# Nanobody mutations at the interface with an Mrr domain protein

The target is a type IV restriction endonuclease Mrr domain-containing protein from Nostocales, possibly just one domain of it.

Target sequence: MMLVGQLRQYGFQAKTEVKFNGGYADIYTNWQGNTIIEIKKYLTRKTIYEAFGQLNLYSRGGDYKLVIAGFNPSDPNEQESSLRIASIVEQDGRVQVLFIDANSSY

Starting nanobody, numbered sequentially rather than by an antibody scheme: QVQLVESGGGSVQAGGSLRLSCAASGQTSNIDTLGWFRQAPGKEREGVAALIKPFGGTYYADSVKGRFTVSLDNAKNTVYLQMNSLKPEDTALYYCAARRHVSFSLKGLRGADYWGQGTQVTVSA

Structure prediction before any mutation:
Amino acid sequence: MMLVGQLRQYGFQAKTEVKFNGGYADIYTNWQGNTIIEIKKYLTRKTIYEAFGQLNLYSRGGDYKLVIAGFNPSDPNEQESSLRIASIVEQDGRVQVLFIDANSSY
Amino acid sequence: QVQLVESGGGSVQAGGSLRLSCAASGQTSNIDTLGWFRQAPGKEREGVAALIKPFGGTYYADSVKGRFTVSLDNAKNTVYLQMNSLKPEDTALYYCAARRHVSFSLKGLRGADYWGQGTQVTVSA
Repeated sequence: MMLVGQLRQYGFQAKTEVKFNGGYADIYTNWQGNTIIEIKKYLTRKTIYEAFGQLNLYSRGGDYKLVIAGFNPSDPNEQESSLRIASIVEQDGRVQVLFIDANSSY
Repeated sequence: QVQLVESGGGSVQAGGSLRLSCAASGQTSNIDTLGWFRQAPGKEREGVAALIKPFGGTYYADSVKGRFTVSLDNAKNTVYLQMNSLKPEDTALYYCAARRHVSFSLKGLRGADYWGQGTQVTVSA
């Protein structure tokens, strides 16, 4: 996954598919301290809800930064919806949503 | 909204140095990638250098690697481009660009949400 490679390129340690409470986190990294990252292909209202739930289960009993990462969706209505939901989940001070630029042919 | 204002351009002889600044103001908390582009007369705009705020990572066009350095002063919301060993081929109008998404390539950064007005750099032989 491109994000793991970028984290390592910029000097961070990153492990994939790490076991936590209730499942396996996509990435565990020392970026920003003890950080758990959940990756979705596209960040939609639904996938952000799913990732938020997963991270809350994984982080139970620990002190973690929680990151939801994925590509910005191409549909403008989905983009607006995902940005609104991202701002809400980020009110949890542990949570950050990263919209990654989807590479395109142009 | 975000406003980007470049400064620091000017004329210099080949081999010289210049430092460009780009002050960002407004709602800058959502900006994840900041970078520099340039456009010489008769040429297409090309990416020069970029910095990814969440990671502190930087990347460069091959033509400027080892000569140019991009950096960020978070307290001042100002991104810099230190340009050393300047060549006449570096002559161009230099633009600051900002994007609300993490972009890992200069190609992706062409879709930046905000652009400055540009500052001229002229390198004479």

Every structure and binding outcome here comes from prediction, and nothing was measured.

## CDR2 and the target's helical face

Design 1, G57→L + K107→W, was far less likely to bind than the starting nanobody, by the model. Binder G57 had grazed target Y10, and binder K107 had rested against target Y106. The variant could not be placed reliably on the target, so its new contacts were unknown. Both mutations added bulk, which may have been hard to accommodate. The starting nanobody remained the running best.

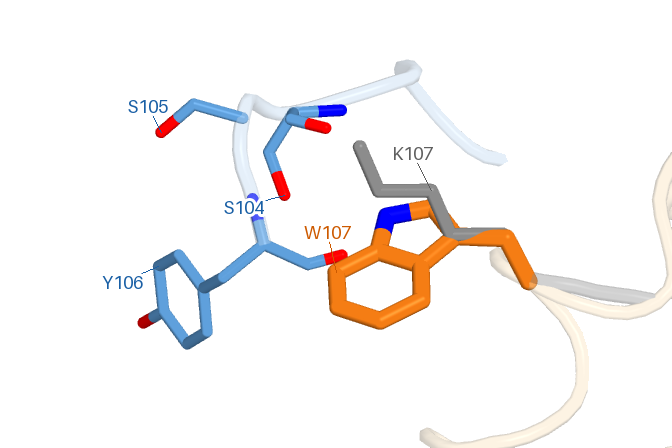
Binder K107→W laid onto the earlier pose near target S104, S105 and Y106, with the old side chain gray, the new one orange and target residues blue. Throughout, dashed lines are the polar contacts of just the one model drawn; the text counts only contacts that most of the models share.

Design 2 combined F55→I + R99→I + S105→H and underperformed badly in silico. In the running best, binder F55 lay against target L3, L7 and W31, a hydrophobic patch well suited to an aromatic ring. Binder R99 formed a salt bridge with target D101, and binder S105 brushed target N103. With ring and charge removed together and no dependable pose, no single cause could be identified.

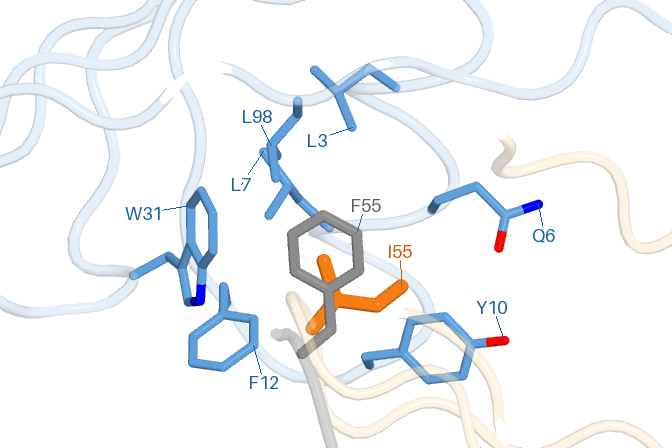
Binder F55→I overlaid on the earlier pose, among target L3, L7, Y10 and W31.

Design 3, F55→L + G108→K, was expected to reduce affinity sharply. Leucine kept binder position 55 hydrophobic but lacked the broad, flat face that had met the target's leucines and tryptophan. Lysine put a long, charged chain where binder G108 had only skimmed target D101. Opposite charges might seem a natural match, but no convincing complex emerged to show such a pairing.

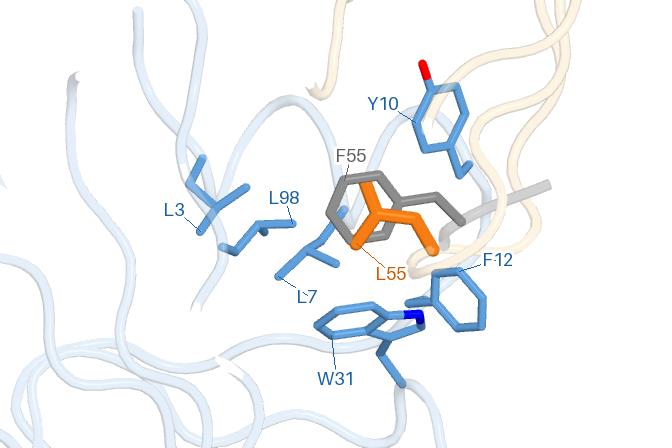
Binder F55→L with target L3, L7, F12 and W31.

With F55→Y + S103→N + F104→L, design 4 fell far below the running best in silico. Binder S103 had hydrogen-bonded to target D101, while binder F104 had lain against target M2, Q6 and I100. The variant's placement was uncertain. Tyrosine may have brought a hydroxyl into the greasy patch around binder position 55, or leucine may have filled the space of binder F104 poorly.

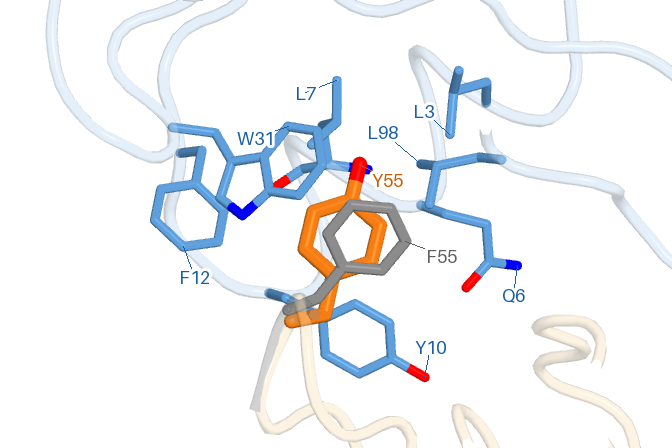
Binder F55→Y superimposed on the earlier pose, beside target L3, L7, W31 and L98.

Design 5 carried P54→T + F55→Q, and the model rated it much less likely to bind. The backbone of binder P54 had made a hydrogen bond to target W31. Threonine could in principle keep that bond, but it would not restrain the loop as proline does, and glutamine offered a polar amide to a nonpolar surface. Either could account for the lack of a settled pose.

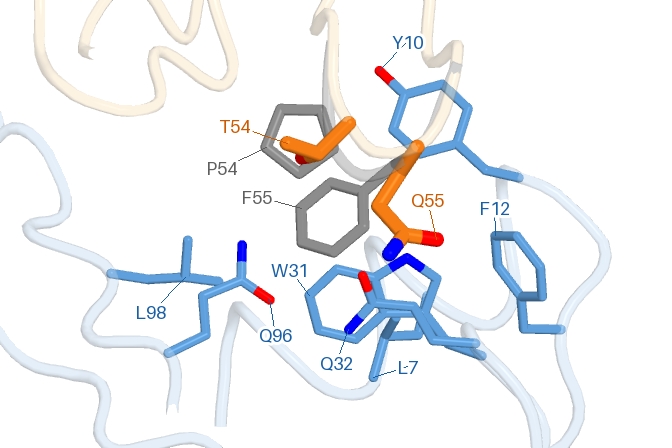
Binder P54→T + F55→Q laid onto the earlier pose, near target L7, W31, Q32 and L98.

## CDR3 and the target's strand

Design 6, G57→F + V102→I, was expected to lower affinity by a wide margin. Binder V102 had paired backbone to backbone with target F99 and D101, its side chain against target I100. Such strand-like pairing needs close register, which even one extra carbon might disturb. A ring replacing binder G57 beside target Y10 was another plausible cause, and the prediction gave no trustworthy pose to separate them.

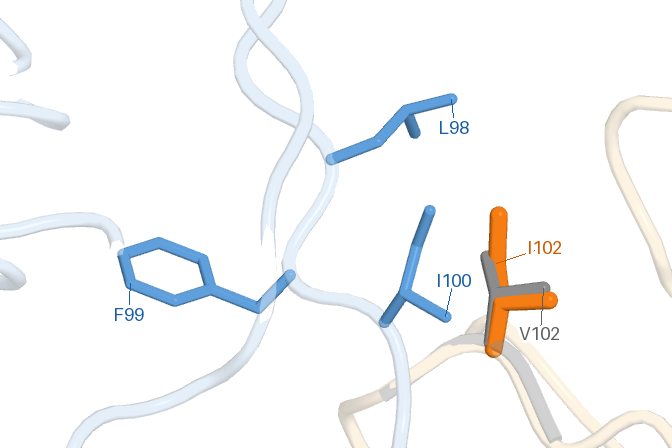
Binder V102→I on the earlier pose, alongside target L98, F99 and I100.

Design 7, N30→S + H101→A, outperformed the running best in silico. Binder position 30, in CDR1, made no steady contact before or after. Binder H101 had leaned on target N72 and F99, whereas alanine touched target F99 and D101, and neighboring binder V102 gained a contact with target L98. The smaller side chain may have let CDR3 settle closer to the strand, although an indirect effect from CDR1 could not be excluded. Both mutations were carried forward.

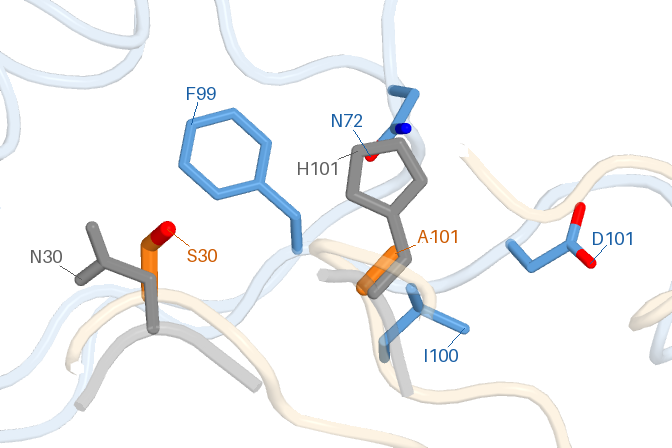
Binder H101→A, made together with N30→S, with target N72, F99, I100 and D101.

Design 8 added I52→L + S103→F + F104→Y and was far less likely to bind, by the model. In the new running best, binder I52 touched target Y10, binder S103 hydrogen-bonded to target D101, and binder F104 met target M2, Q6, I100 and S104. The variant found no reliable position. Phenylalanine could not reproduce the serine's hydrogen bond and may have crowded the target's aspartate, but the other mutations could also have contributed.

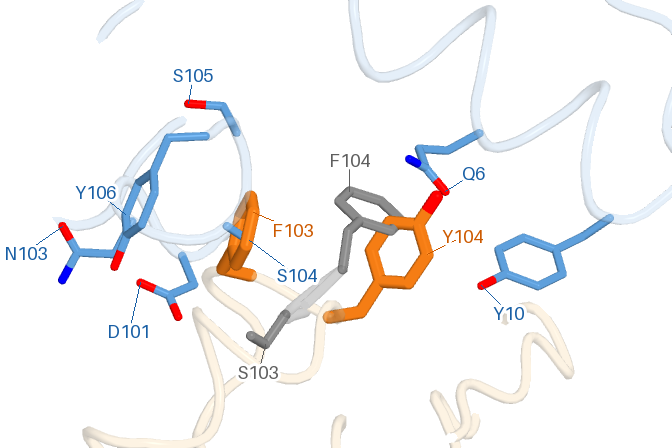
Binder S103→F + F104→Y overlaid on the earlier pose, near target Q6, D101, N103 and S104.

For design 9, F55→R + G108→L, the expectation was a large drop in affinity. Binder F55 by now reached target Y10 and L98 as well as L3, L7 and W31, so arginine would have brought a charge into largely nonpolar surroundings. Leucine also enlarged binder G108, which had lain just within reach of target D101, N103 and S104. The model could not dock the result with confidence.

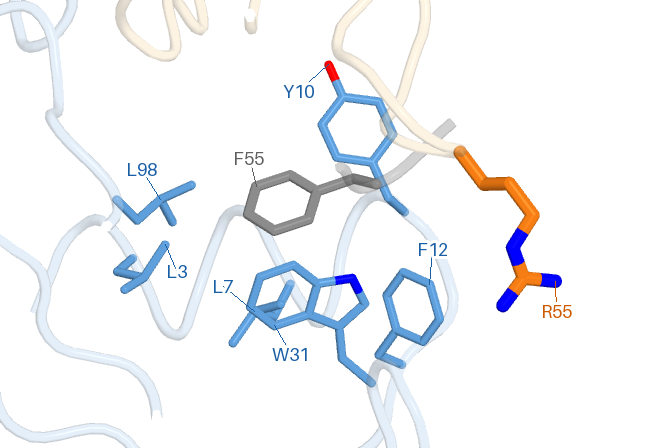
Binder F55→R placed on the earlier pose, among target L3, L7, Y10, W31 and L98.

Design 10, A101→R + F104→H, underperformed severely in silico. Arginine restored bulk where binder A101 had fitted against target F99 and D101. Histidine kept a ring at binder position 104, but a smaller, more polar one, presumably less suited to target M2 and I100. With no credible pose, there was no evidence that the arginine reached the nearby aspartate.

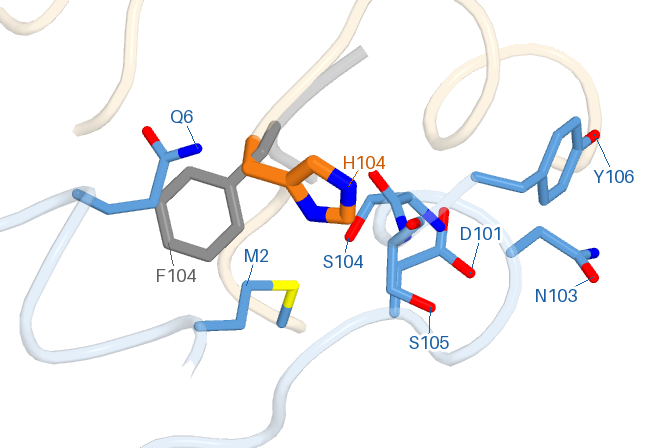
Binder F104→H laid onto the earlier pose, with target M2, Q6, D101 and S104.

The mutations of design 11, Y59→W + R100→T + G108→R, made binding much less likely in the model. All replaced binder residues with only glancing contacts: Y59 with target Y10, R100 with target L83 and F99, and G108 with target D101, N103 and S104. Those contacts did not explain the loss of a defined pose. One possibility is that binder position 108 needed glycine's small size or flexibility.

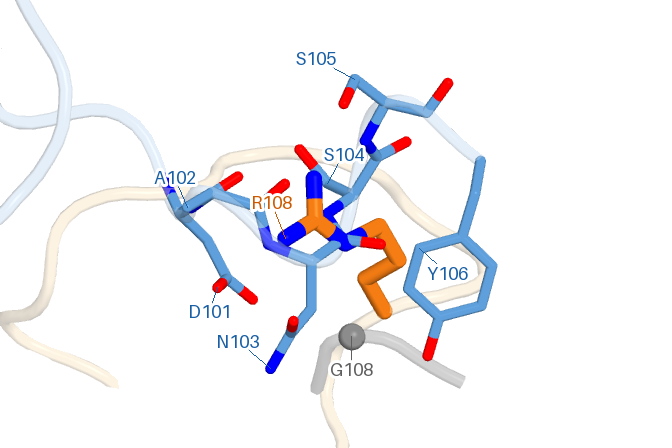
Binder G108→R superimposed on the earlier pose, beside target D101, N103, S104 and Y106.

## CDR1 and the loop around target S104

Design 12, S30→T + D32→A + S105→T, was expected to enhance affinity. Binder position 30 still made no steady contact, and alanine gave up the faint contacts of binder D32 with target L98 and F99. Binder T105 rested against target S104, as serine had. Elsewhere, binder F104 lost touch with target M2, and binder S103 kept only its hydrogen bond to target D101. The contacts did not explain the gain, though removing a charge near nonpolar target residues may have helped. This design became the running best.

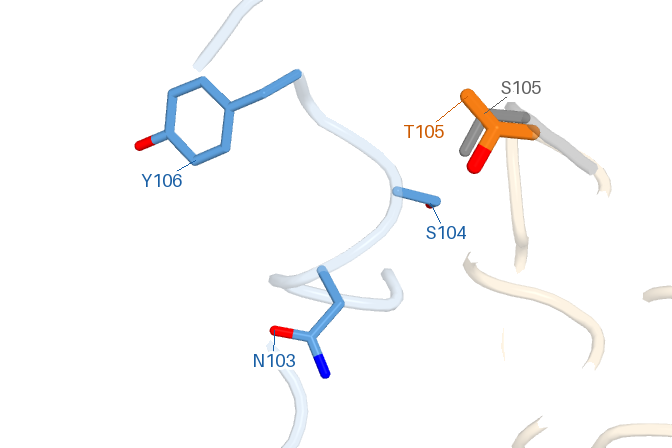
Binder S105→T with target N103, S104 and Y106.

Design 13, Y59→F + F104→Y, underperformed the new running best by a large margin in silico. Binder position 59 lost its light touch on target Y10. Tyrosine at binder position 104 kept the contact with target Q6 and the backbone hydrogen bond to target S104, and it lay against target M2 and S104. However, it no longer reached target I100, and neither did binder A101. The added hydroxyl may have shifted the ring away from that hydrophobic strand residue, although its effect was not isolated.

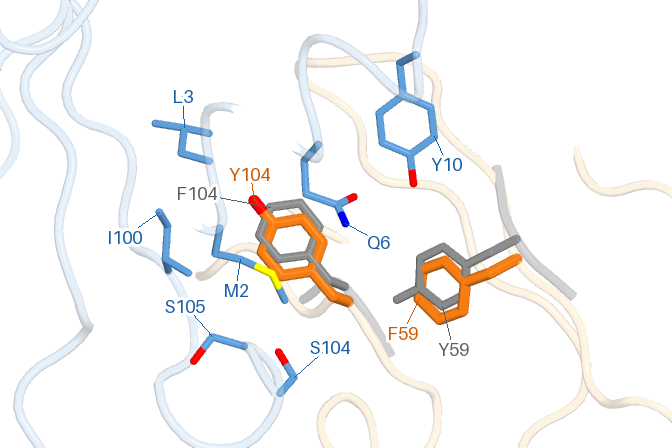
Binder F104→Y + Y59→F, with target M2, Q6, Y10, I100 and S104.

Design 14 introduced I52→L + G57→I + S103→R and was expected to reduce affinity greatly. The first two mutations reshaped the binder surface facing target Y10. The third replaced a short hydrogen-bond donor to target D101 with a long, positive side chain. Arginine can pair with aspartate, but it may have been too long for a gap that serine spanned. No firm pose was available to check this.

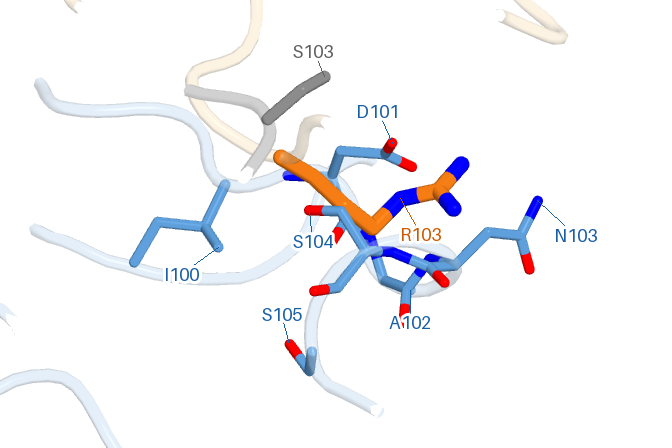
Binder S103→R on the earlier pose, near target I100, D101, N103 and S104.

Design 15, R99→M + T105→N, was more likely to bind than the running best, by the model. Methionine kept binder position 99 against target D101 but gave up the salt bridge, and binder S103 lost its hydrogen bond to the same aspartate. Binder N105 stayed against target S104 and added a hydrogen bond to its backbone. That bond may have offset the losses, or the salt bridge may have been worth little, since charged groups pay to shed water. Both mutations were kept.

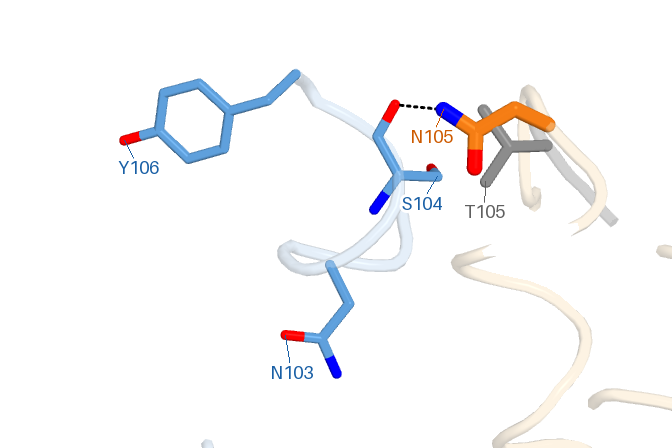
Binder T105→N beside target N103, S104 and Y106.

## Around target Y10, D101 and E80

Design 16, I52→V + S103→N, underperformed in silico. The shorter valine only grazed target Y10, which binder I52 had met fully. Binder S103 had been only loosely in touch with target D101 and S104, and asparagine hydrogen-bonded to both. Binder N105 also gained a hydrogen bond to the backbone of target N103, while binder F104 gained contact with target S104 and lost it with target I100. The new polar bonds apparently did not repay the weaker packing.

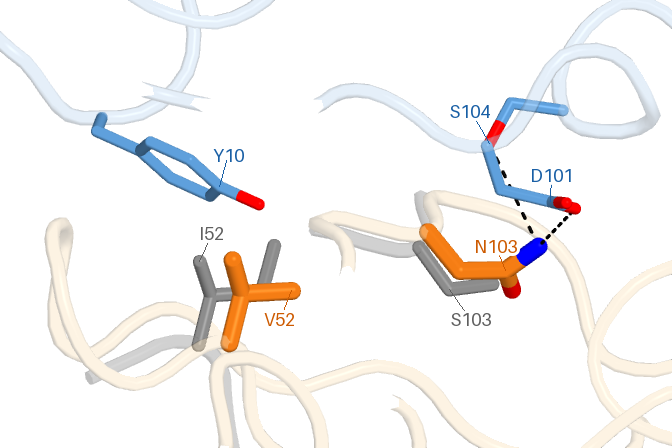
Binder S103→N + I52→V, with target Y10, D101 and S104.

Design 17, T58→S + R100→T, was expected to reduce affinity. Binder position 58 brushed target Y10 with either side chain. Binder R100, however, had by this point formed a salt bridge with target E80 and lain along target L83, whereas threonine made no steady contact. Losing arginine's reach and charge was the likelier cause, though the pair was not separated.

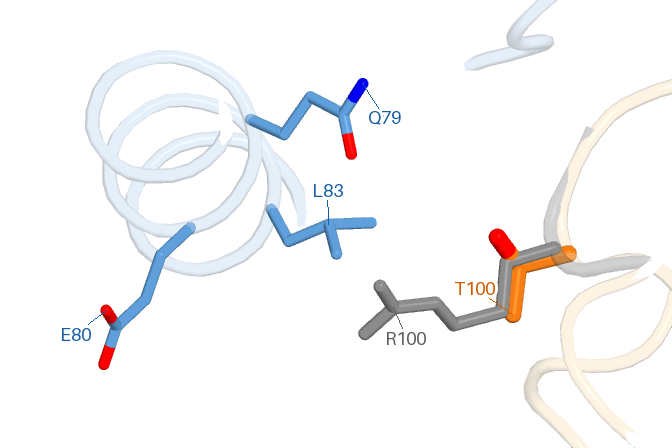
Binder R100→T with target Q79, E80 and L83.

## What this target wants from a binder

The overall best was design 15, which was far more likely to bind than the starting nanobody, by the model, and had a confidently predicted interface. Relative to the start, it carried N30→T + D32→A + R99→M + H101→A + S105→N.

Final sequence: QVQLVESGGGSVQAGGSLRLSCAASGQTSTIATLGWFRQAPGKEREGVAALIKPFGGTYYADSVKGRFTVSLDNAKNTVYLQMNSLKPEDTALYYCAAMRAVSFNLKGLRGADYWGQGTQVTVSA

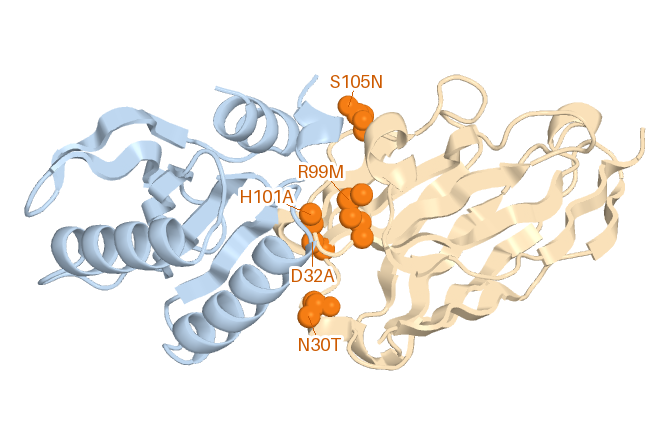
The whole final complex, with the target pale blue, the binder pale orange and side chains that differ from the start as orange spheres.

The predictions favored two phenylalanines as anchors. Binder F55 covered target L3, L7, Y10, W31 and L98, flanked by binder I52 against target Y10 and binder P54 against target W31 and L98. Binder F104 met target M2, Q6 and I100. Every design that replaced either ring fared far worse, though always with other mutations present.

Along the target's strand, the model favored a small side chain at binder position 101, next to binder V102 and its backbone pairing with target F99 and D101. It accepted uncharged methionine at binder position 99, and it favored a long, positive side chain at position 100 for target E80 and a hydrogen-bonding amide at position 105 for the backbone of target S104.

The predictions argued against enlarging binder G57, S103 or G108, adding positive charge merely because target D101 was nearby, and trading hydrophobic contact with target Y10 and I100 for extra hydrogen bonds.